# Mutating a minibinder against a DUF4232 domain-containing protein

The target is a DUF4232 domain-containing protein from Streptosporangiaceae.

Target sequence: MRLEKTTIKAAVAVTFGVAVVSFSATASATVSAAHRAPETPAVVCGPGYKVQRQAAFSGGVAYLLYNAGKQNACAVTFKTTKVGTRTLVWSAVDVKGAGVMKNEEITPLHTVPVYHAAPTGSWVKFSGGTKTADSGGGYEQIK

Starting binder sequence: DDPANPKSEDEYKRVMRYGNRNTREIIRLAAIDPAAARRRARRLYYRYRRYARLAKRRGNERAYKKYSSMAQMMKNEAEA

Backbone model:
């Protein structure tokens, strides 16, 4: 009778009045999953998105991600100053010949992602910033 | 009031927020029910294409380009 942590769903109340056993390392793993508060650019953009480029500015980092399976790009900007305080941050992605998609948000951590169709081989530029600082990268071919 | 004919910067911002929100919802749905996510992407594809055609008829080149790009995004979501 061995219960794997992968079978945790059936062991909701595995505690048996023995306080010492109840703090097993496997229970801590569930709590750790609930504490993944710091998001990464890939998590924010969603499954299949991988960081392609990034550009730092005074107060944050702009990221460009790409999902090759969907042929879609994602831009997101993460704050490195005033983290936890709601300030305006923006992200933009521009696909040559197809125009720009941009989003801005008053946020404590990072922008809402902005998405853009980007067929394989498209020329893509990205940027992100605040009211007073920005950075990005020029057109590069996405693969 | 007319989503196919935004004229002010605020209206264009709302179009972009609308597009990004719908894409985020589809991506989240795809993790739970991929077939439903594809069906929703297909419905949005046809809606954005209709808005693009209406914008073109009205000579609104900026809106035409926005909705055409948004339609391509939904096609990509529906086909993968």
């Amino acid at each position: 009778m061995r219960l794997e942590k992968t079978t945790i769903k059936a062991a909701v109340a595995v505690t048996f009045g023995v306080a010492v056993v109840s703090f097993s390392a496997t229970a801590s793993a569930t709590v750790s999953a609930a504490h993944r508060a710091p998001e990464t650019p890939a998590v924010v953009c969603g499954p299949g998105y991988k960081v392609q480029r990034q550009a730092a500015f005074s107060g944050g980092v702009a990221y460009l991600l790409y999902n090759a399976g969907k042929q879609n790009a994602c831009a997101v900007t993460f704050k490195t100053t005033k983290v936890g305080t709601r300030t305006l941050v923006w992200s933009a992605v521009d696909v040559k010949g197809a125009g720009v998609m941009k989003n801005e948000e008053i946020t404590p951590l990072h922008t809402v992602p902005v998405y853009h169709a980007a067929p394989t081989g498209s020329w893509v530029k990205f940027s992100g910033g605040t009211k007073t600082a920005d950075s990005g990268g020029g057109y590069e071919q996405i693969k | 009031d007319d989503p196919a004919n935004p004229k002010s910067e605020d209206e264009y911002k709302r179009v972009m927020r609308y597009g990004n929100r719908n894409t985020r919802e589809i991506i989240r749905l795809a993790a739970i029910d991929p077939a439903a996510a594809r069906r929703r992407a297909r419905r949005l594809y046809y809606r954005y294409r209709r808005y693009a055609r209406l914008a073109k008829r009205r000579g609104n080149e900026r809106a035409y380009k926005k909705y055409s790009s948004m339609a391509q995004m939904m096609k990509n979501e529906a086909e993968a």

Nothing here comes from an assay; every structure and every effect on binding is predicted by a model.

## Glu77Gln

After Glu77Gln, does the binder hold the target more or less avidly?

Prediction: Less avidly, it seems. Glu77, in the binder's third helix, forms a salt bridge with target Lys70 and a hydrogen bond with target Asn72. Glutamine keeps the hydrogen bond and meets target Tyr115, but loses Lys70, and the binder sits differently. The two side chains are similar in shape, so the charge probably matters. The starting design remains the current lead.

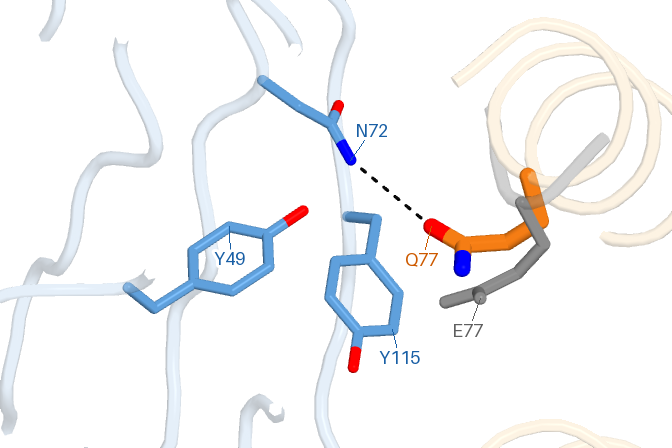
Glu77Gln, with the old side chain in gray, the new one in orange, and target Tyr49, Asn72 and Tyr115 in blue. Dashes in these pictures mark polar contacts in a single prediction; the text counts only contacts that most of the models share.

## Asn20Tyr

Is the Asn20Tyr variant worse at binding than the current lead?

Prediction: Yes, far worse. Asn20, in the binder's first helix, rests against target Val114 and hydrogen-bonds to the backbone of target Tyr115. With tyrosine, the model finds no convincing placement for the binder. A small amide can pair with a strand's backbone at close range, where a large ring probably cannot fit.

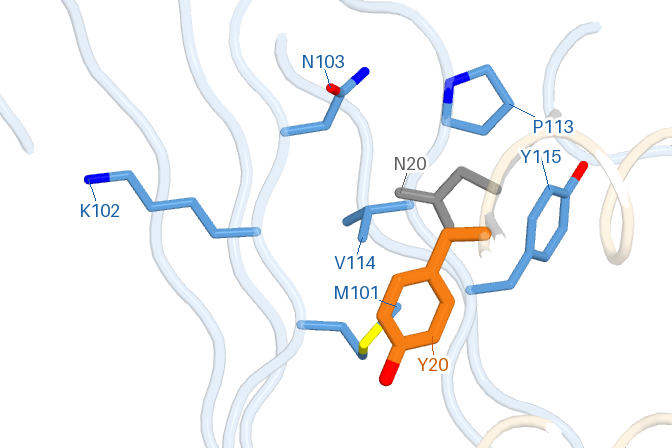
Asn20Tyr, with target residues including Pro113, Val114 and Tyr115.

## Asn76Trp

Is binding tighter or looser after Asn76Trp?

Prediction: Much looser. From the binder's third helix, Asn76 hydrogen-bonds to target Asn72 and the backbone of target Gln71. Tryptophan leaves the complex without a reliable arrangement, perhaps because its rigid double ring is too bulky here.

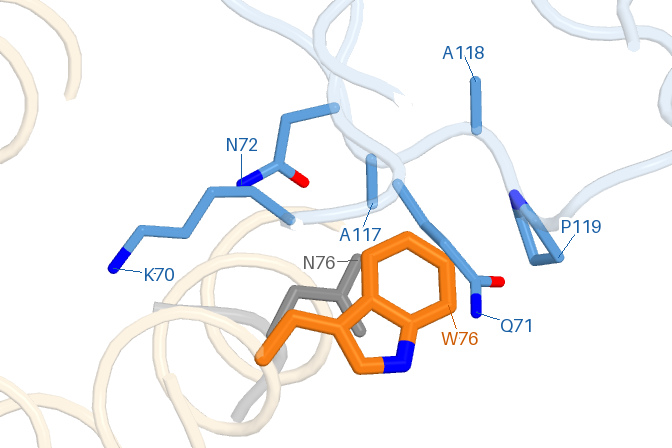
Asn76Trp, with target residues including Lys70, Gln71 and Asn72.

## Glu77His

Is there any binding penalty from Glu77His?

Prediction: Yes, a heavy one. Glutamate's links to target Lys70 and Asn72 both vanish, and the binder adopts another position, where histidine only grazes target Val43 and Val44. Like glutamine, histidine offers no negative charge to the lysine, which again suggests that the salt bridge helps position the binder.

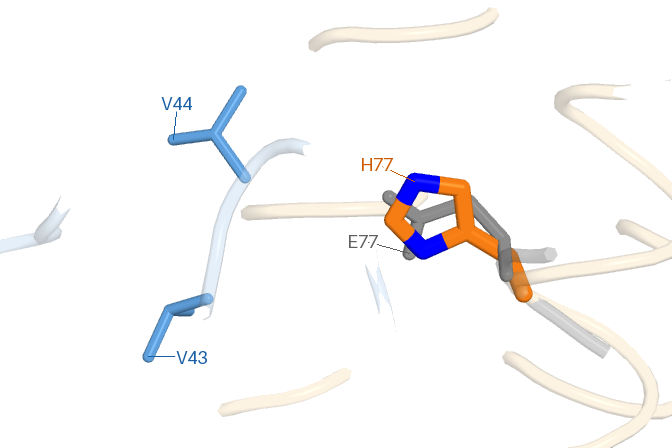
Glu77His, with target Val43 and Val44.

## Lys66Met

Should we worry that Lys66Met might wreck binding?

Prediction: No, it should greatly enhance it. Lys66, in the binder's third helix, hydrogen-bonds to the backbone of target Val100, whereas methionine lightly brushes target Met101. A flexible, nonpolar chain may suit that neighbor better than a charged one, though so faint a contact does not explain so large a gain. This variant becomes the current lead.

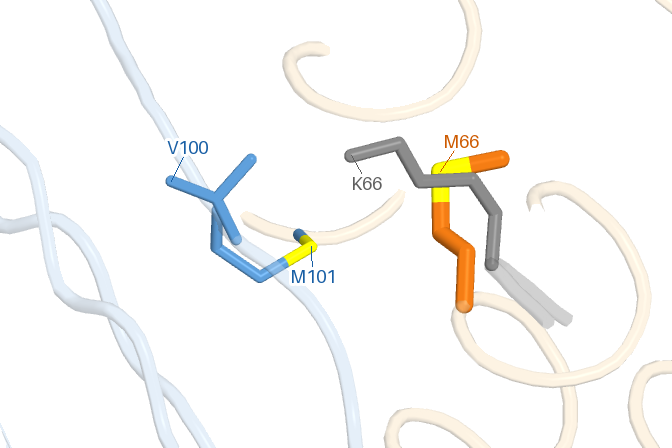
Lys66Met, with target Val100 and Met101.

## Met73Ile

With Met73Ile added, does the binder engage the target more or less avidly?

Prediction: More avidly, it seems. Met73, in the binder's third helix, lies against target Tyr115, His116 and Ala117. Isoleucine keeps these partners and also touches target Asn72; its compact, branched shape may fit the strand surface more snugly.

Elsewhere, binder Lys65 gains contact with target Gly99 and binder Ser69 hydrogen-bonds to the backbone of target Ala117, while binder Ala80 leaves target Lys70. The current lead is now Lys66Met/Met73Ile.

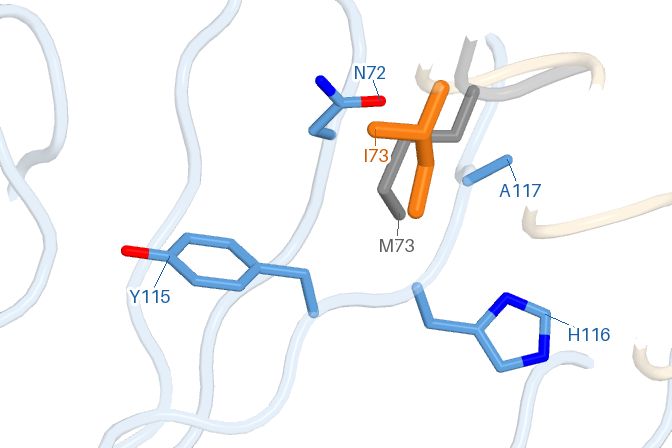
Met73Ile, with target Asn72, Tyr115, His116 and Ala117.

## Thr23Ser

Does the Thr23Ser variant bind worse than the current lead?

Prediction: Yes, much worse. Both threonine and serine touch target Tyr115 from the binder's first helix, and the contacts change farther away. Binder Lys65 loses its packing against target Gly97 and Gly99, and binder Met66 leaves target Met101, although binder Asn76 gains contacts with target Gln71 and Asn72. Threonine's extra methyl group may help seat the whole binder.

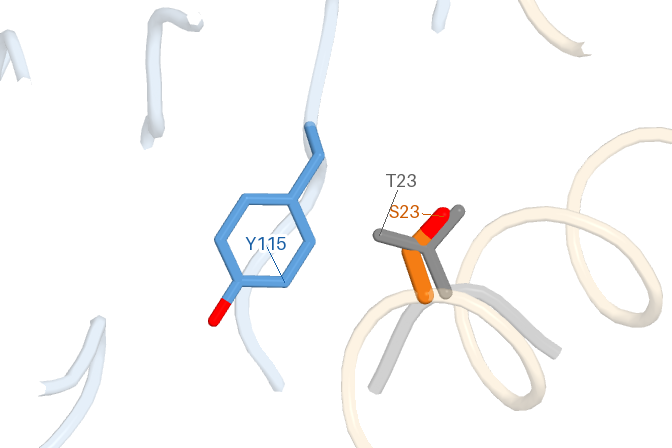
Thr23Ser, with target Tyr115.

## Ile27Val

Does Ile27Val make binding tighter or looser?

Prediction: Looser. Ile27, in the binder's first helix, leans on target Tyr115. With the shorter valine, the binder shifts, and this position also meets target Gly46 and Tyr49. The first helix gains other contacts too, but binder Lys65 loses its packing along target Gly97, Ala98 and Gly99. New contacts on one helix apparently fail to repay losses on the other.

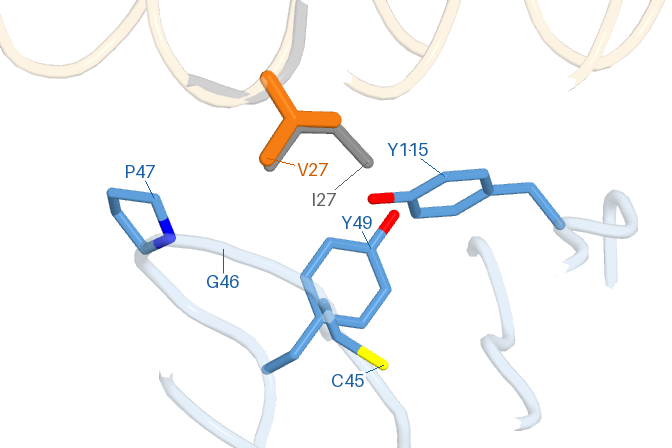
Ile27Val, with target residues including Gly46, Tyr49 and Tyr115.

## Arg17Asn

Does Arg17Asn carry a binding penalty?

Prediction: None, and no bonus either. Arginine and asparagine alike only skim target Asn103 from the binder's first helix, so there seems to be little to lose. The mutation is not kept.

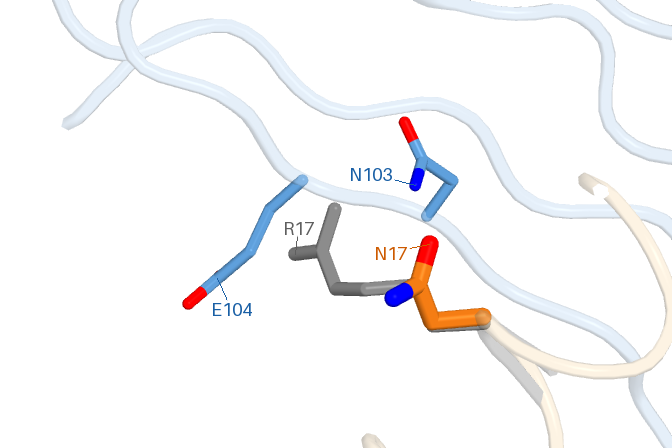
Arg17Asn, with target Asn103 and Glu104.

## Met66Trp

Is there reason to fear that Met66Trp might spoil binding?

Prediction: Yes, binding is expected to worsen sharply. In the current lead, binder Met66 sits against target Met101. Tryptophan does too, but neighboring binder Lys65 loses contact with target Gly99. Being hydrophobic is apparently not enough, and a slender, pliable chain may be needed to let the helix lie close.

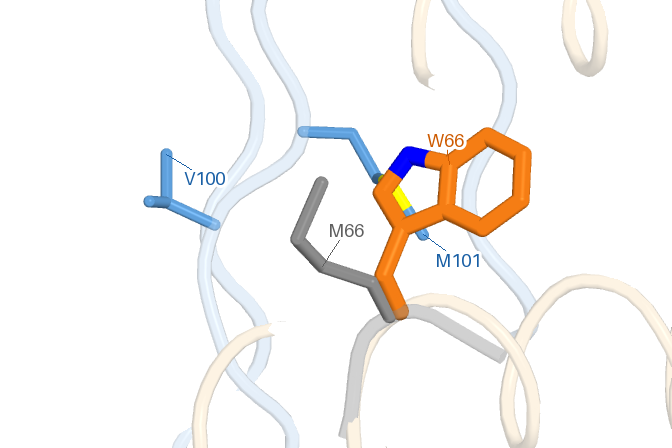
Met66Trp, with target Val100 and Met101.

## Asn76Lys

After Asn76Lys, is the target bound more or less avidly?

Prediction: More avidly, it appears. In the current lead, binder Asn76 touches target Lys70 and hydrogen-bonds to its backbone and to target Asn72. Lysine keeps only the packing against Lys70, and the binder shifts.

Lost hydrogen bonds and neighboring positive charges do not explain a gain, though a flexible chain may settle here more easily than tryptophan's ring. The current lead becomes Lys66Met/Met73Ile/Asn76Lys.

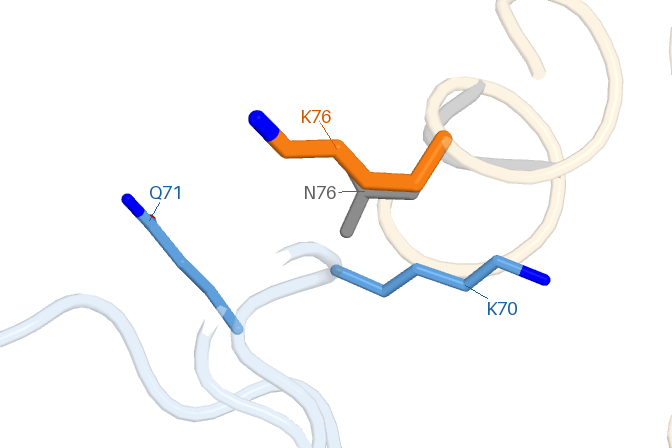
Asn76Lys, with target Lys70 and Gln71.

## Ile27Trp

Is the Ile27Trp variant a poorer binder than the current lead?

Prediction: Yes, it is poorer. Tryptophan keeps isoleucine's contact with target Tyr115 and reaches target Tyr49 and Lys70, but the binder moves. The hydrogen bond from binder Asn20 switches from the backbone of target Tyr115 to that of Pro113, and binder Glu77 stops packing against target Lys70. Taken with valine, this suggests that either too much or too little bulk disturbs the fit.

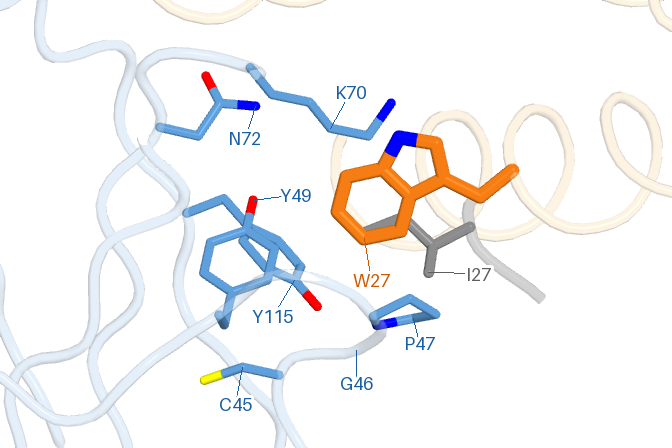
Ile27Trp, with target residues including Tyr49, Lys70 and Tyr115.

## Pro3Tyr

Tighter or looser binding after Pro3Tyr?

Prediction: Neither, really. In this loop near the binder's N-terminus, neither residue holds a lasting contact with the target. The binder shifts, bringing its Glu9 into a salt bridge with target Lys102, but its Arg62 nears that same positive charge and its Met66 leaves target Met101. These effects may cancel, and the current lead stands.

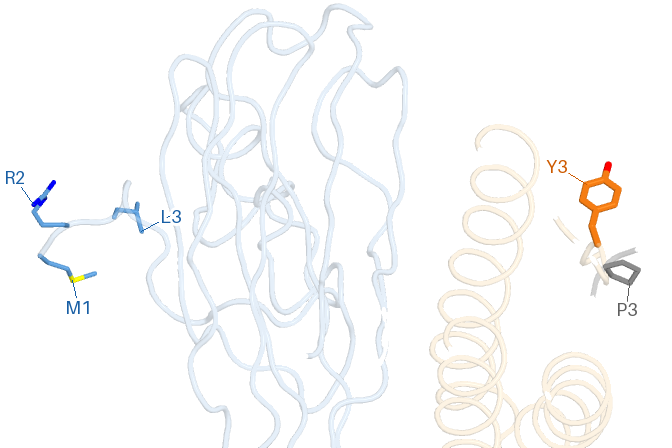
Pro3Tyr, with target Met1, Arg2 and Leu3.

## Lys65Val

Does Lys65Val cost any binding strength?

Prediction: Yes, a great deal. Lys65, in the binder's third helix, stretches along target Gly97, Ala98 and Gly99 and hydrogen-bonds to the Gly97 backbone. Valine reaches only Ala98. Such small target residues leave their backbone accessible, which probably favors a long chain tipped with a hydrogen-bond donor.

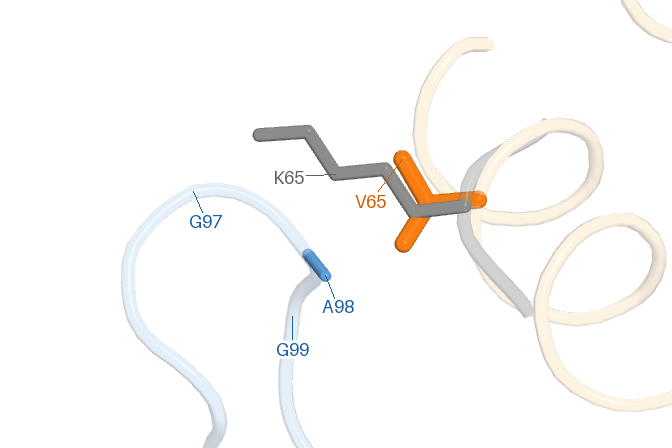
Lys65Val, with target Gly97, Ala98 and Gly99.

## Tyr51Leu

Should we be concerned that Tyr51Leu might ruin binding?

Prediction: No, it seems to leave binding alone. Neither tyrosine nor leucine consistently touches the target from this site in the binder's second helix, so the ring looks dispensable for binding. The current lead keeps its tyrosine.

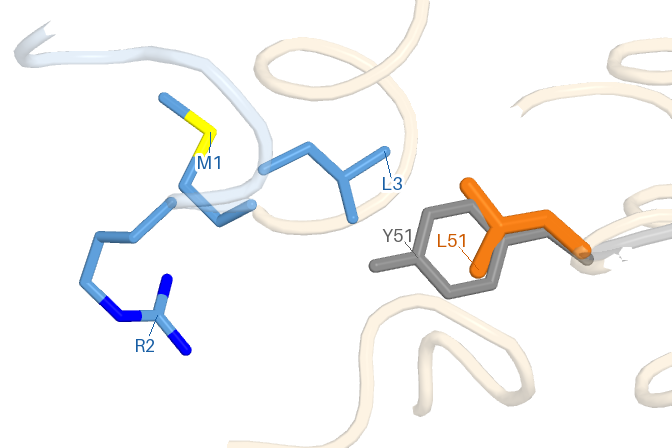
Tyr51Leu, with target Met1, Arg2 and Leu3.

## Tyr67Arg

Does the binder grip more or less avidly after Tyr67Arg?

Prediction: Apparently neither; binding looks unchanged. Binder position 67 follows two sensitive sites in the third helix, yet neither residue here steadily engages the target. Successive side chains in a helix point about 100 degrees apart, which may explain the contrast. The mutation is set aside.

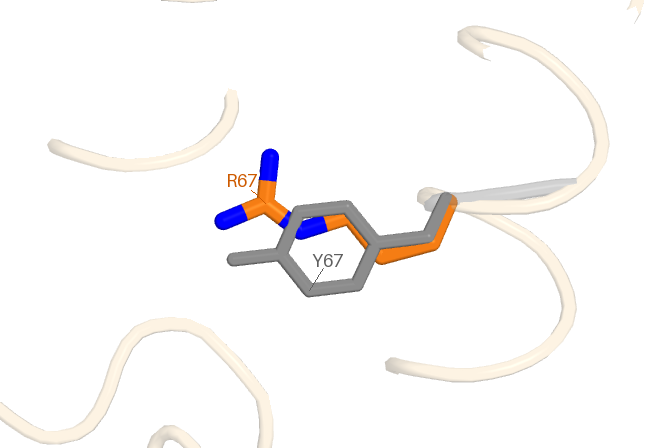
Tyr67Arg, with no target residue near enough to be drawn.

## Tyr51Phe

Is the Tyr51Phe variant worse at binding than the current lead?

Prediction: No, it is about equivalent. Removing the hydroxyl leaves binder position 51 still without a persistent target contact, in keeping with the leucine result. The current lead is unchanged.

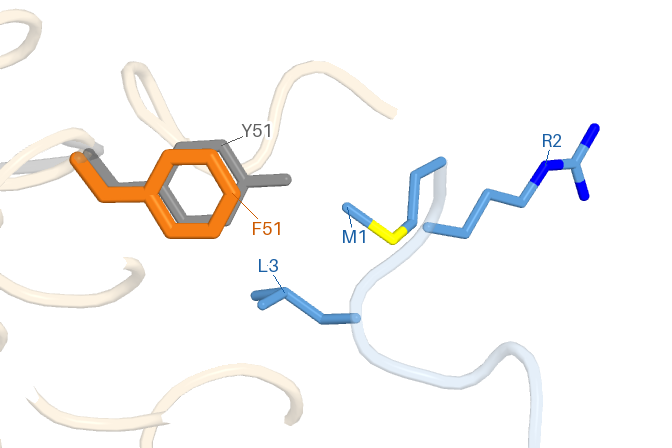
Tyr51Phe, with target Met1, Arg2 and Leu3.

## Arg40Asn

Does binding tighten or loosen with Arg40Asn?

Prediction: Neither, to speak of. The mutation removes a positive charge from the binder's second helix, but neither arginine nor asparagine has a regular partner on the target. It is not carried forward.

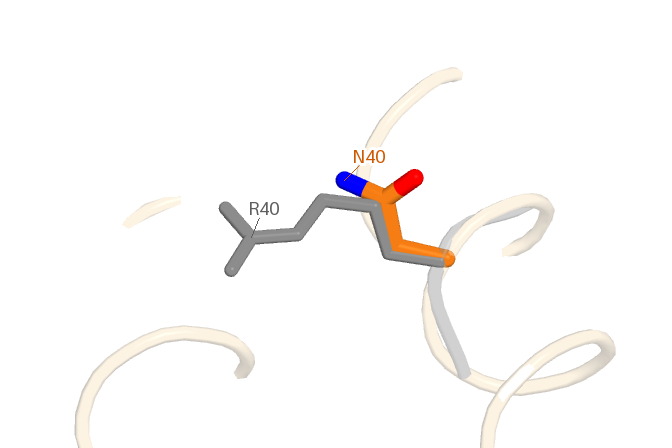
Arg40Asn, with no target residue close enough to show.

## What this target wants from a binder

The best design overall is Lys66Met/Met73Ile/Asn76Lys. It has a confidently modelled interface and is predicted to bind far better than the starting design.

Final binder sequence: DDPANPKSEDEYKRVMRYGNRNTREIIRLAAIDPAAARRRARRLYYRYRRYARLAKRRGNERAYKMYSSMAQIMKKEAEA

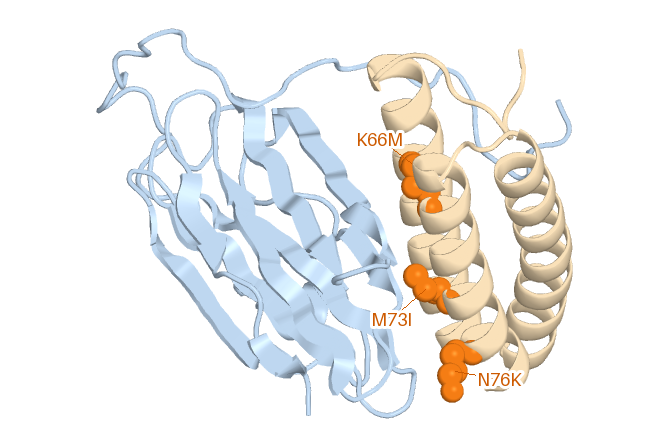
The whole final complex, with the target in pale blue, the binder in pale orange and the side chains of Lys66Met/Met73Ile/Asn76Lys as orange spheres.

The predictions favor a binder that lays its first and third helices across the target's strands. On the first helix, they favor closely sized side chains around target Tyr115: a small amide at Asn20 to bond with the backbone, and branched Thr23 and Ile27 for packing. Binder Lys13 adds a salt bridge to target Glu104, while binder Met16 and Arg24 pack near target Met101 and Pro113 respectively, though no variant tests these three.

On the third helix, the predictions favor a long hydrogen-bond donor at Lys65 for target Gly97 to Gly99, a flexible nonpolar Met66 beside target Met101, and a compact hydrophobic Ile73 over target Tyr115 to Ala117. Next to target Lys70, they prefer lysine at binder position 76 and a negatively charged Glu77.

Binder positions 3, 17, 40, 51 and 67 appear indifferent to the mutations tried. The changes to avoid, by these predictions, are bulky rings at 20, 27, 66 or 76, smaller side chains at 23, 27 or 65, and loss of the negative charge at 77.